The starting design is a 94-residue minibinder that rests its second and third helices against the sulfurtransferase TusD homolog from Vibrio vulnificus. Every structure and outcome here comes from computation, and none from a binding experiment.

Target sequence: MSTLRYTLVVNGSVYGSQSARTAYQFASALIEKGHTLVSVFFYQDGVTNGTELTVPANDEFHLTKAWQQLAKQHNVRLETCVAAALRRGVVSQSEASQHGLLQHNLADGFEQAGLGSLAEAMLTQDRVVQF

Starting binder sequence: SLPTMDELIARSRGFVGRVELTRSLAELRRLRADEYAEVAYPLAKVAERFREVAGRRMSPGEVAEFKRKYDEFLALYREYRRRIARRGAQLAAQ

This is the structural model for those sequences.
Amino acid sequence: MSTLRYTLVVNGSVYGSQSARTAYQFASALIEKGHTLVSVFFYQDGVTNGTELTVPANDEFHLTKAWQQLAKQHNVRLETCVAAALRRGVVSQSEASQHGLLQHNLADGFEQAGLGSLAEAMLTQDRVVQF
Amino acid sequence: SLPTMDELIARSRGFVGRVELTRSLAELRRLRADEYAEVAYPLAKVAERFREVAGRRMSPGEVAEFKRKYDEFLALYREYRRRIARRGAQLAAQ
């Protein structure tokens, strides 16, 4: 059995859809099976997984924190598409400065990336799975 | 129709050279939007197409040549990102 390298593409919003939670469960399962999760690329509404300004209800799974913990434990890159993020109010400190914004909210462990990073994953990973 | 990697490399090289010529944050933002439309978005489509056909319709030599051109592109993209960050900071400090 060979170890495979994965990138996941997450289009689903942090809340209001189950696809991002499903992606997180898939990520946990592939790591448990001995494969390598190299990165998770958050695209479109998926960029909302990366805001630190989410307050889930008491009985809701805190998905952003779950991503942060998984990335820290397994050295996974969490990448948000910069264009999709800016359109949806998910902003790093660097992008806030460049756009004259006074606030930023990108959660720790998430980084901004362009579609070049997604293209690199398409060319280098054994599996690219979309949610 | 999708551009070739040679076309994307040429476009990327042009954008790299233009970053330091921007004179305002607004001009820098416009440059970034143009690069997204002319380089980043088409590149993602080209990479997606390559992943679809590499094992079925491309010889090992064609795959290797594509990857060499992609590596050349990637160096330009990394330089572009470095220059964007530096120029953005310079213009923000004005």
């Amino acid at each position: 059995m060979s170890t495979l390298r994965y990138t996941l593409v997450v289009n689903g919003s942090v809340y209001g859809s189950q696809s991002a939670r499903t992606a997180y469960q898939f990520a946990s399962a592939l790591i448990e099976k001995g494969h390598t999760l190299v990165s998770v690329f958050f695209y479109q509404d998926g960029v909302t997984n990366g805001t630190e300004l989410t307050v889930p209800a008491n009985d809701e799974f805190h998905l952003t924190k779950a991503w942060q913990q998984l990335a820290k434990q397994h050295n996974v890159r969490l990448e948000t598409c910069v264009a999709a993020a800016l359109r949806r109010g998910v902003v790093s400190q660097s992008e806030a400065s460049q756009h004259g914004l006074l606030q930023h909210n990108l959660a720790d462990g998430f980084e901004q990336a362009g579609l070049g990073s997604l293209a690199e994953a398409m060319l280098t990973q054994d599996r690219v799975v979309q949610f | 129709s999708l551009p070739t990697m040679d076309e994307l490399i040429a476009r990327s090289r042009g954008f790299v050279g233009r970053v330091e010529l921007t004179r305002s944050l607004a001009e820098l933002r416009r440059l970034r939007a143009d690069e997204y439309a002319e380089v980043a978005y088409p590149l993602a489509k080209v990479a997606e197409r390559f992943r679809e056909v590499a094992g079925r319709r491309m010889s090992p030599g064609e795959v290797a040549e594509f990857k060499r051109k992609y590596d050349e592109f990637l160096a330009l993209y990394r330089e572009y990102r470095r220059r964007i960050a530096r120029r953005g900071a310079q213009l923000a400090a004005q």

The binder sits mainly on the target helix running from Leu115 to Thr124. Binder Leu43, Ala47, Phe50, Phe66 and Tyr70 cover a nonpolar patch around target Ala119 and Leu123, while binder Arg51 hydrogen-bonds to the backbone where that helix ends. Farther away, binder Leu25, Arg29 and Arg32 meet the target's Glu95, Gln98 and His99 region.

## Candidate 1

Q: Is F66V a neutral change as far as predicted binding goes?

A: Yes, neutral. Phe66, in the binder's third helix, lies against target Leu123, which the shorter valine no longer steadily reaches. New contacts elsewhere, including binder Ala40 with target Leu115, may offset the loss. The starting design remains the current lead.

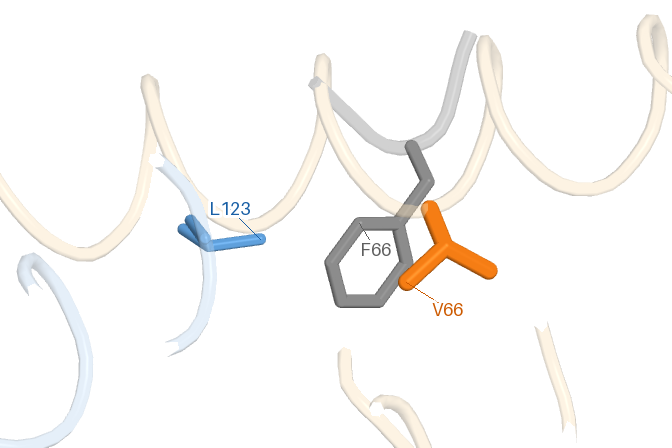
F66V beside target Leu123, with the old side chain gray, the new one orange and target residues blue. Only one of the repeated predictions is pictured each time, with dashes for its possible hydrogen bonds; some don't hold up in repeat predictions, and the text doesn't count them.

## Candidate 2

Q: Is predicted binding preserved, improved or reduced following R51H and I84T?

A: Reduced. Binder Arg51 reaches from the second helix to hydrogen-bond with the backbone of target Met122, Gln125 and Asp126, whereas binder Ile84 only grazes target Gln98. Losing arginine is the likelier cause, but the edits come together and the candidate cannot be placed reliably. Neither is kept.

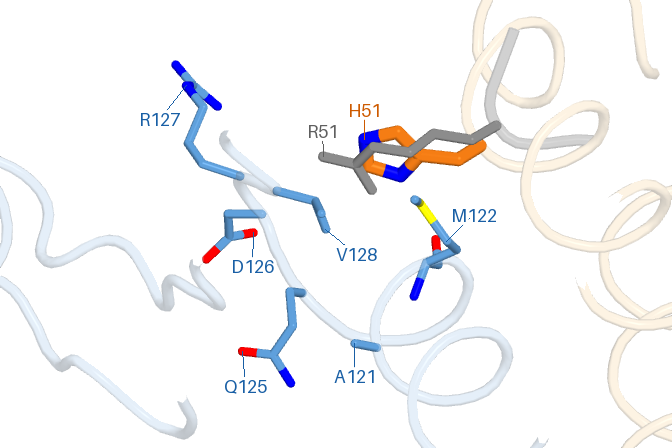
R51H with target Met122, Gln125, Asp126 and Val128.

## Candidate 3

Q: Is the effect of R51K on computed affinity positive, negative or null?

A: Negative. Lysine retains the charge, yet the binder's position becomes uncertain. This suggests that the site needs arginine's flat guanidinium group, which can donate hydrogen bonds to several backbone carbonyls at once. The binder keeps Arg51.

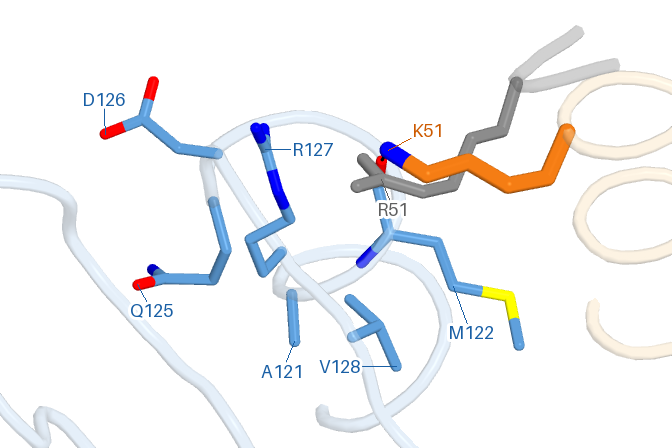
R51K with target Met122, Gln125, Asp126 and Val128.

## Candidate 4

Q: If we introduce R29Y, L43V and K67L, should we expect the binder to improve?

A: No, expect a decline. In the current lead, binder Arg29 touches target His99, binder Leu43 covers target Ala119, and binder Lys67 brushes target Leu123. Valine is shorter than leucine and less suited to a helix, which could matter, but without a dependable pose the contacts cannot settle the cause. All three edits are dropped.

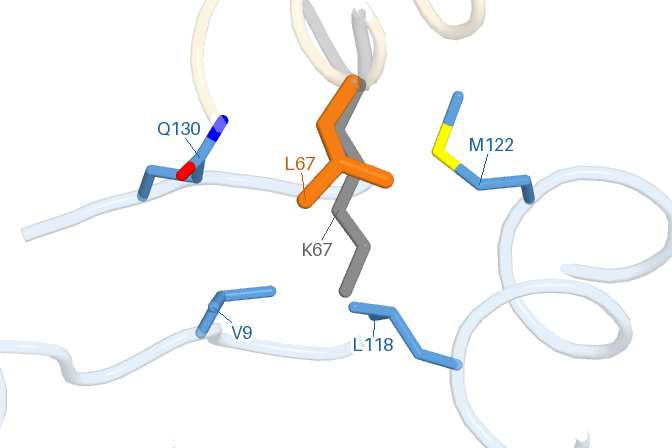
K67L with target Val9, Leu118, Met122 and Gln130, the old binder overlaid on the new pose.

## Candidate 5

Q: True or false: relative to the current lead, Y70R is predicted to favor binding.

A: True, by a wide margin. Tyr70, in the binder's third helix, lies against target Glu120 and Leu123 and hydrogen-bonds to the Glu120 backbone. Arginine bonds instead to the backbone of target Leu123 and contacts Leu123 and Thr124. Binder Arg78 also gains a salt bridge with target Glu120, and binder Tyr77 a hydrogen bond to the backbone of target Ser117. A long, flexible donor plausibly suits the end of the target helix and lets its neighbors settle. This candidate becomes the current lead.

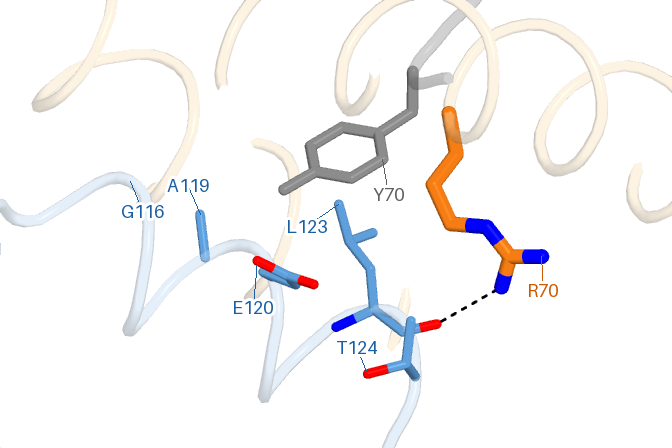
Y70R with target Glu120, Leu123 and Thr124.

## Candidate 6

Q: Is Y77Q neutral as far as modelled binding goes?

A: No, it is detrimental. Binder Tyr77 rests on target Gly116 and bonds to the Ser117 backbone, while glutamine makes no lasting contact. The salt bridge from binder Arg78 also disappears. Glycine leaves the backbone exposed, and a broad ring probably covers it better. Tyr77 stays.

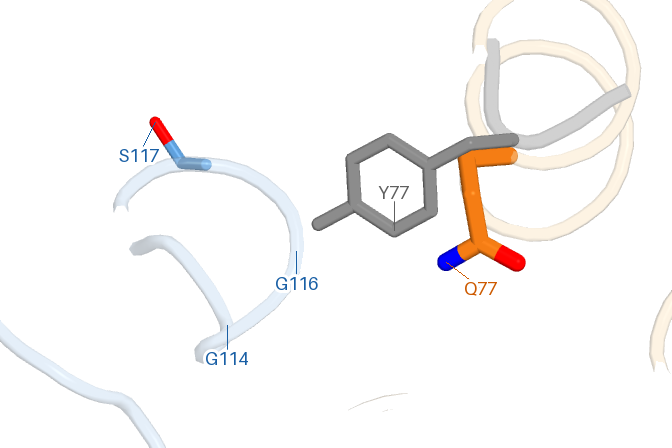
Y77Q with target Gly114, Gly116 and Ser117.

## Candidate 7

Q: Following R32D, L43M and Y77N, is computed binding preserved, improved or reduced?

A: Sharply reduced. The edits replace binder Arg32, which pairs with target Glu95 in the starting design, Leu43 over target Ala119, and Tyr77 over target Gly116. No trustworthy placement emerges. Losing the tyrosine is a reasonable suspect after candidate 6, but its share is unknown. The current lead stands.

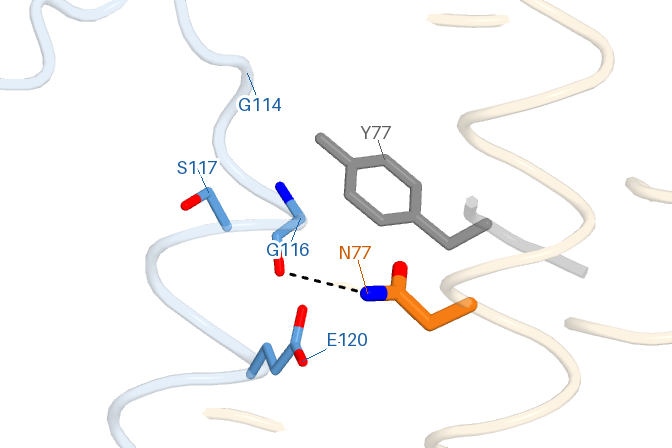
Y77N with target Gly114, Gly116, Ser117 and Glu120.

## Candidate 8

Q: Is the predicted effect of F66W on affinity positive, negative or null?

A: Negative. Tryptophan still meets target Leu123, but binder Arg51 loses its bond to the backbone of target Asp126, and binder Glu48 leaves target Met122. Since the smaller valine is tolerated in the starting design, extra bulk here may nudge the second helix out of place. The binder retains Phe66.

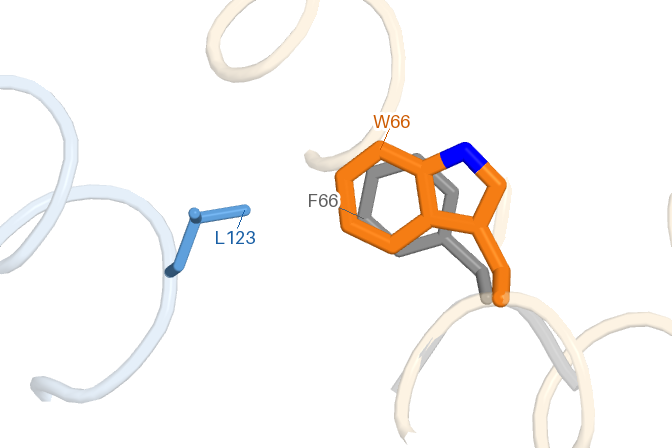
F66W beside target Leu123.

## Candidate 9

Q: If we introduce Y36D, E48M and F73W, should we expect better binding?

A: Yes, a large improvement is expected. Binder Asp36 keeps the tyrosine's contact with target Leu115, touches Gly114 and adds a hydrogen bond to the Leu115 backbone. Aspartate often suits the start of a helix, where backbone NH groups lack partners. Binder Trp73 reaches target Glu120 and Leu123, where phenylalanine has no consistent contact, while binder Met48 only skims target Met122, which Glu48 rests against.

The gain comes despite losing the binder's Arg70 hydrogen bond and Arg78 salt bridge, and no single edit can claim it. All three carry forward in the current lead.

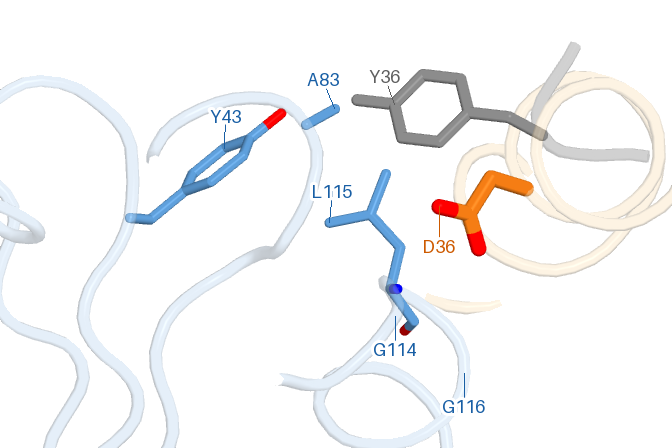
Y36D with target Tyr43, Ala83, Gly114, Leu115 and Gly116.

## Candidate 10

Q: True or false: compared with the current lead, Y41E favors modelled binding.

A: False; it is essentially unaffected. In the binder's second helix, glutamate keeps the tyrosine's contact with target Leu115 and adds a hydrogen bond to target Tyr43. The cost of taking a charge out of water may cancel that bond's value. The edit is not kept.

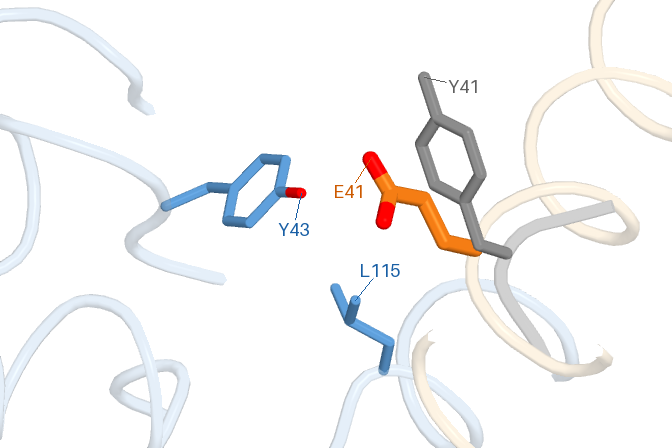
Y41E with target Tyr43 and Leu115.

## Candidate 11

Q: Is A44V a neutral change for predicted binding?

A: Yes, neutral. Binder Ala44 faces target Leu118 and Ala119, and valine extends that contact to Met122. There appears to be room for the larger side chain but little reward for it, so the current lead is unchanged.

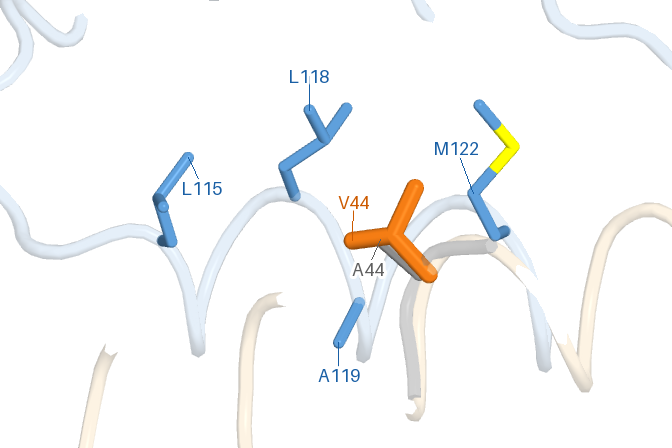
A44V with target Leu115, Leu118, Ala119 and Met122.

## Candidate 12

Q: Is modelled binding preserved, improved or reduced after S1G and L43M?

A: Preserved. The binder's first residue has no stable contact as either serine or glycine. Binder Met43 covers target Ala119 and Leu123 just as leucine does, suggesting that either long nonpolar side chain serves. Neither edit is adopted.

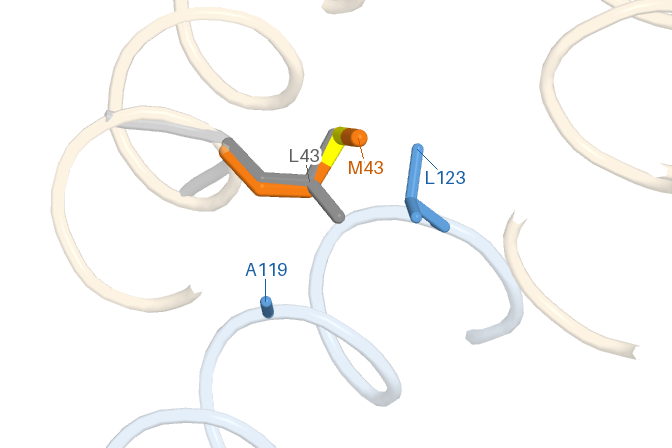
L43M with target Ala119 and Leu123.

## Candidate 13

Q: Is the combined effect of D36V, A40W and R51H on computed affinity positive, negative or null?

A: Strongly negative. Valine cannot reproduce the side-chain hydrogen bonding of binder Asp36, tryptophan may crowd the spot where binder Ala40 meets target Leu115, and histidine lacks the reach of binder Arg51. Both ends of the target helix may therefore lose their partners, though the pose is too uncertain to confirm it. The edits are discarded.

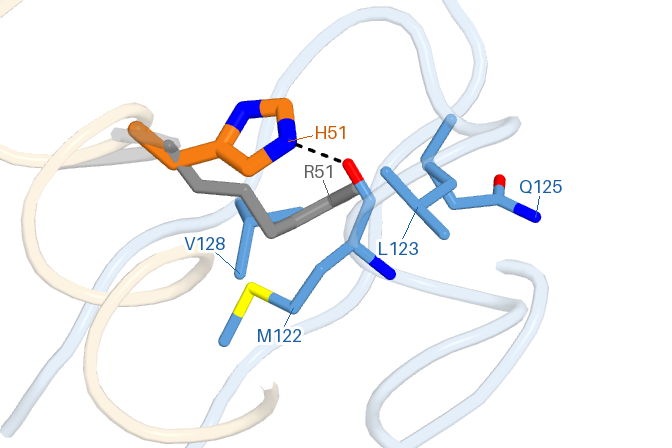
R51H with target Met122, Leu123, Gln125 and Val128, the old binder overlaid on the new pose.

## Candidate 14

Q: Should we expect the binder to improve with R32D and A44V?

A: Yes, improvement is expected. In the current lead, binder Arg32 only brushes target Val82 and Glu95, and aspartate holds no regular contact. Binder Val44 meets target Leu118 and Ala119, as alanine does. Elsewhere, binder Arg29 gains a hydrogen bond to target Gln98, and binder Met48 settles onto target Met122. Because A44V alone is neutral, R32D seems to help indirectly, by itself or together with valine. This candidate becomes the current lead.

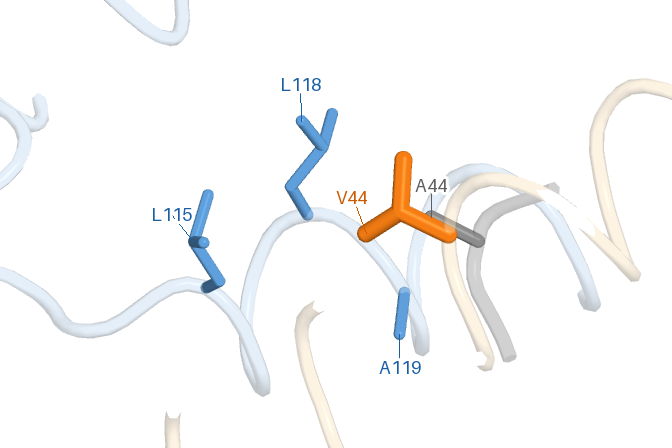
A44V with target Leu115, Leu118 and Ala119.

## Candidate 15

Q: True or false: relative to the current lead, R29P, V44F and Y77N favor predicted binding.

A: False; they disfavor it. Binder Pro29 touches target His99 but gives up the hydrogen bond to Gln98, and proline tends to disrupt helices. Binder Phe44 adds contact with target Met122, while binder Asn77 scarcely reaches target Gly116 and Glu120 and loses the Ser117 bond. The decline fits the other replacements of Tyr77, although the three effects cannot be separated. None is kept.

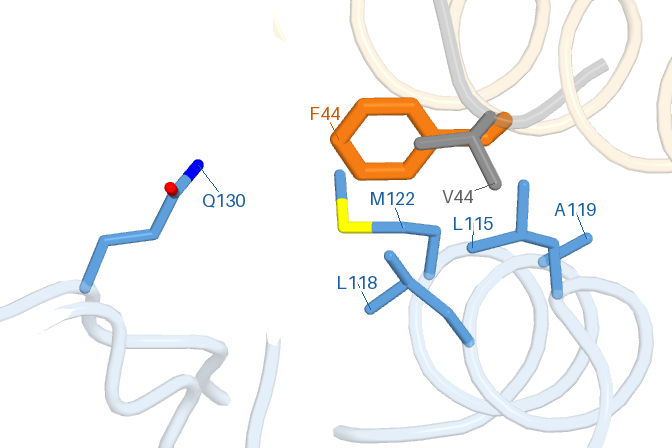
V44F with target Leu118, Ala119, Met122 and Gln130.

## The final design

Candidate 14 is the best overall, with far better predicted binding than the start. It carries R32D, Y36D, A44V, E48M, Y70R and F73W.

Final binder sequence: SLPTMDELIARSRGFVGRVELTRSLAELRRLDADEDAEVAYPLVKVAMRFREVAGRRMSPGEVAEFKRKRDEWLALYREYRRRIARRGAQLAAQ

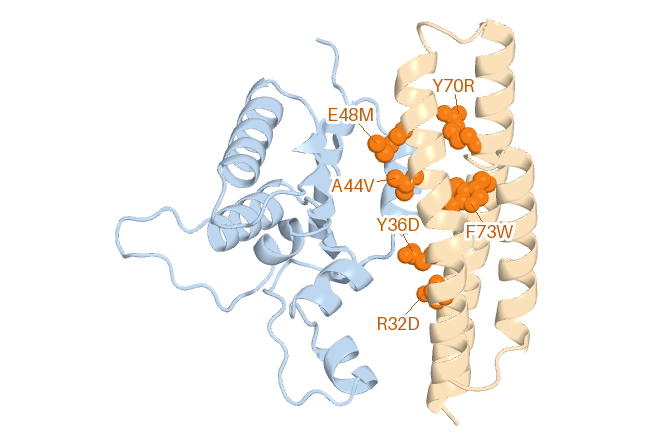
The final complex, with the target pale blue, the binder pale orange and side chains that differ from the start as orange spheres.

The predictions favor a binder that covers the nonpolar face of the target helix and hydrogen-bonds to the backbone at both ends. On the binder, that means Asp36 and Tyr77 at one end and Arg51 at the other, with arginine preferred over tyrosine at position 70. Between them, binder Ala40, leucine or methionine at 43, alanine or valine at 44, Ala47, Met48 and Trp73 supply the nonpolar surface. The support for Asp36, Met48 and Trp73 applies to them as a group.

The predictions argue against lysine or histidine at binder position 51, amide side chains at 77 and tryptophan at 66. Proline at 29, tryptophan at 40 and valine at 43 also warrant caution, although each appears only alongside other edits.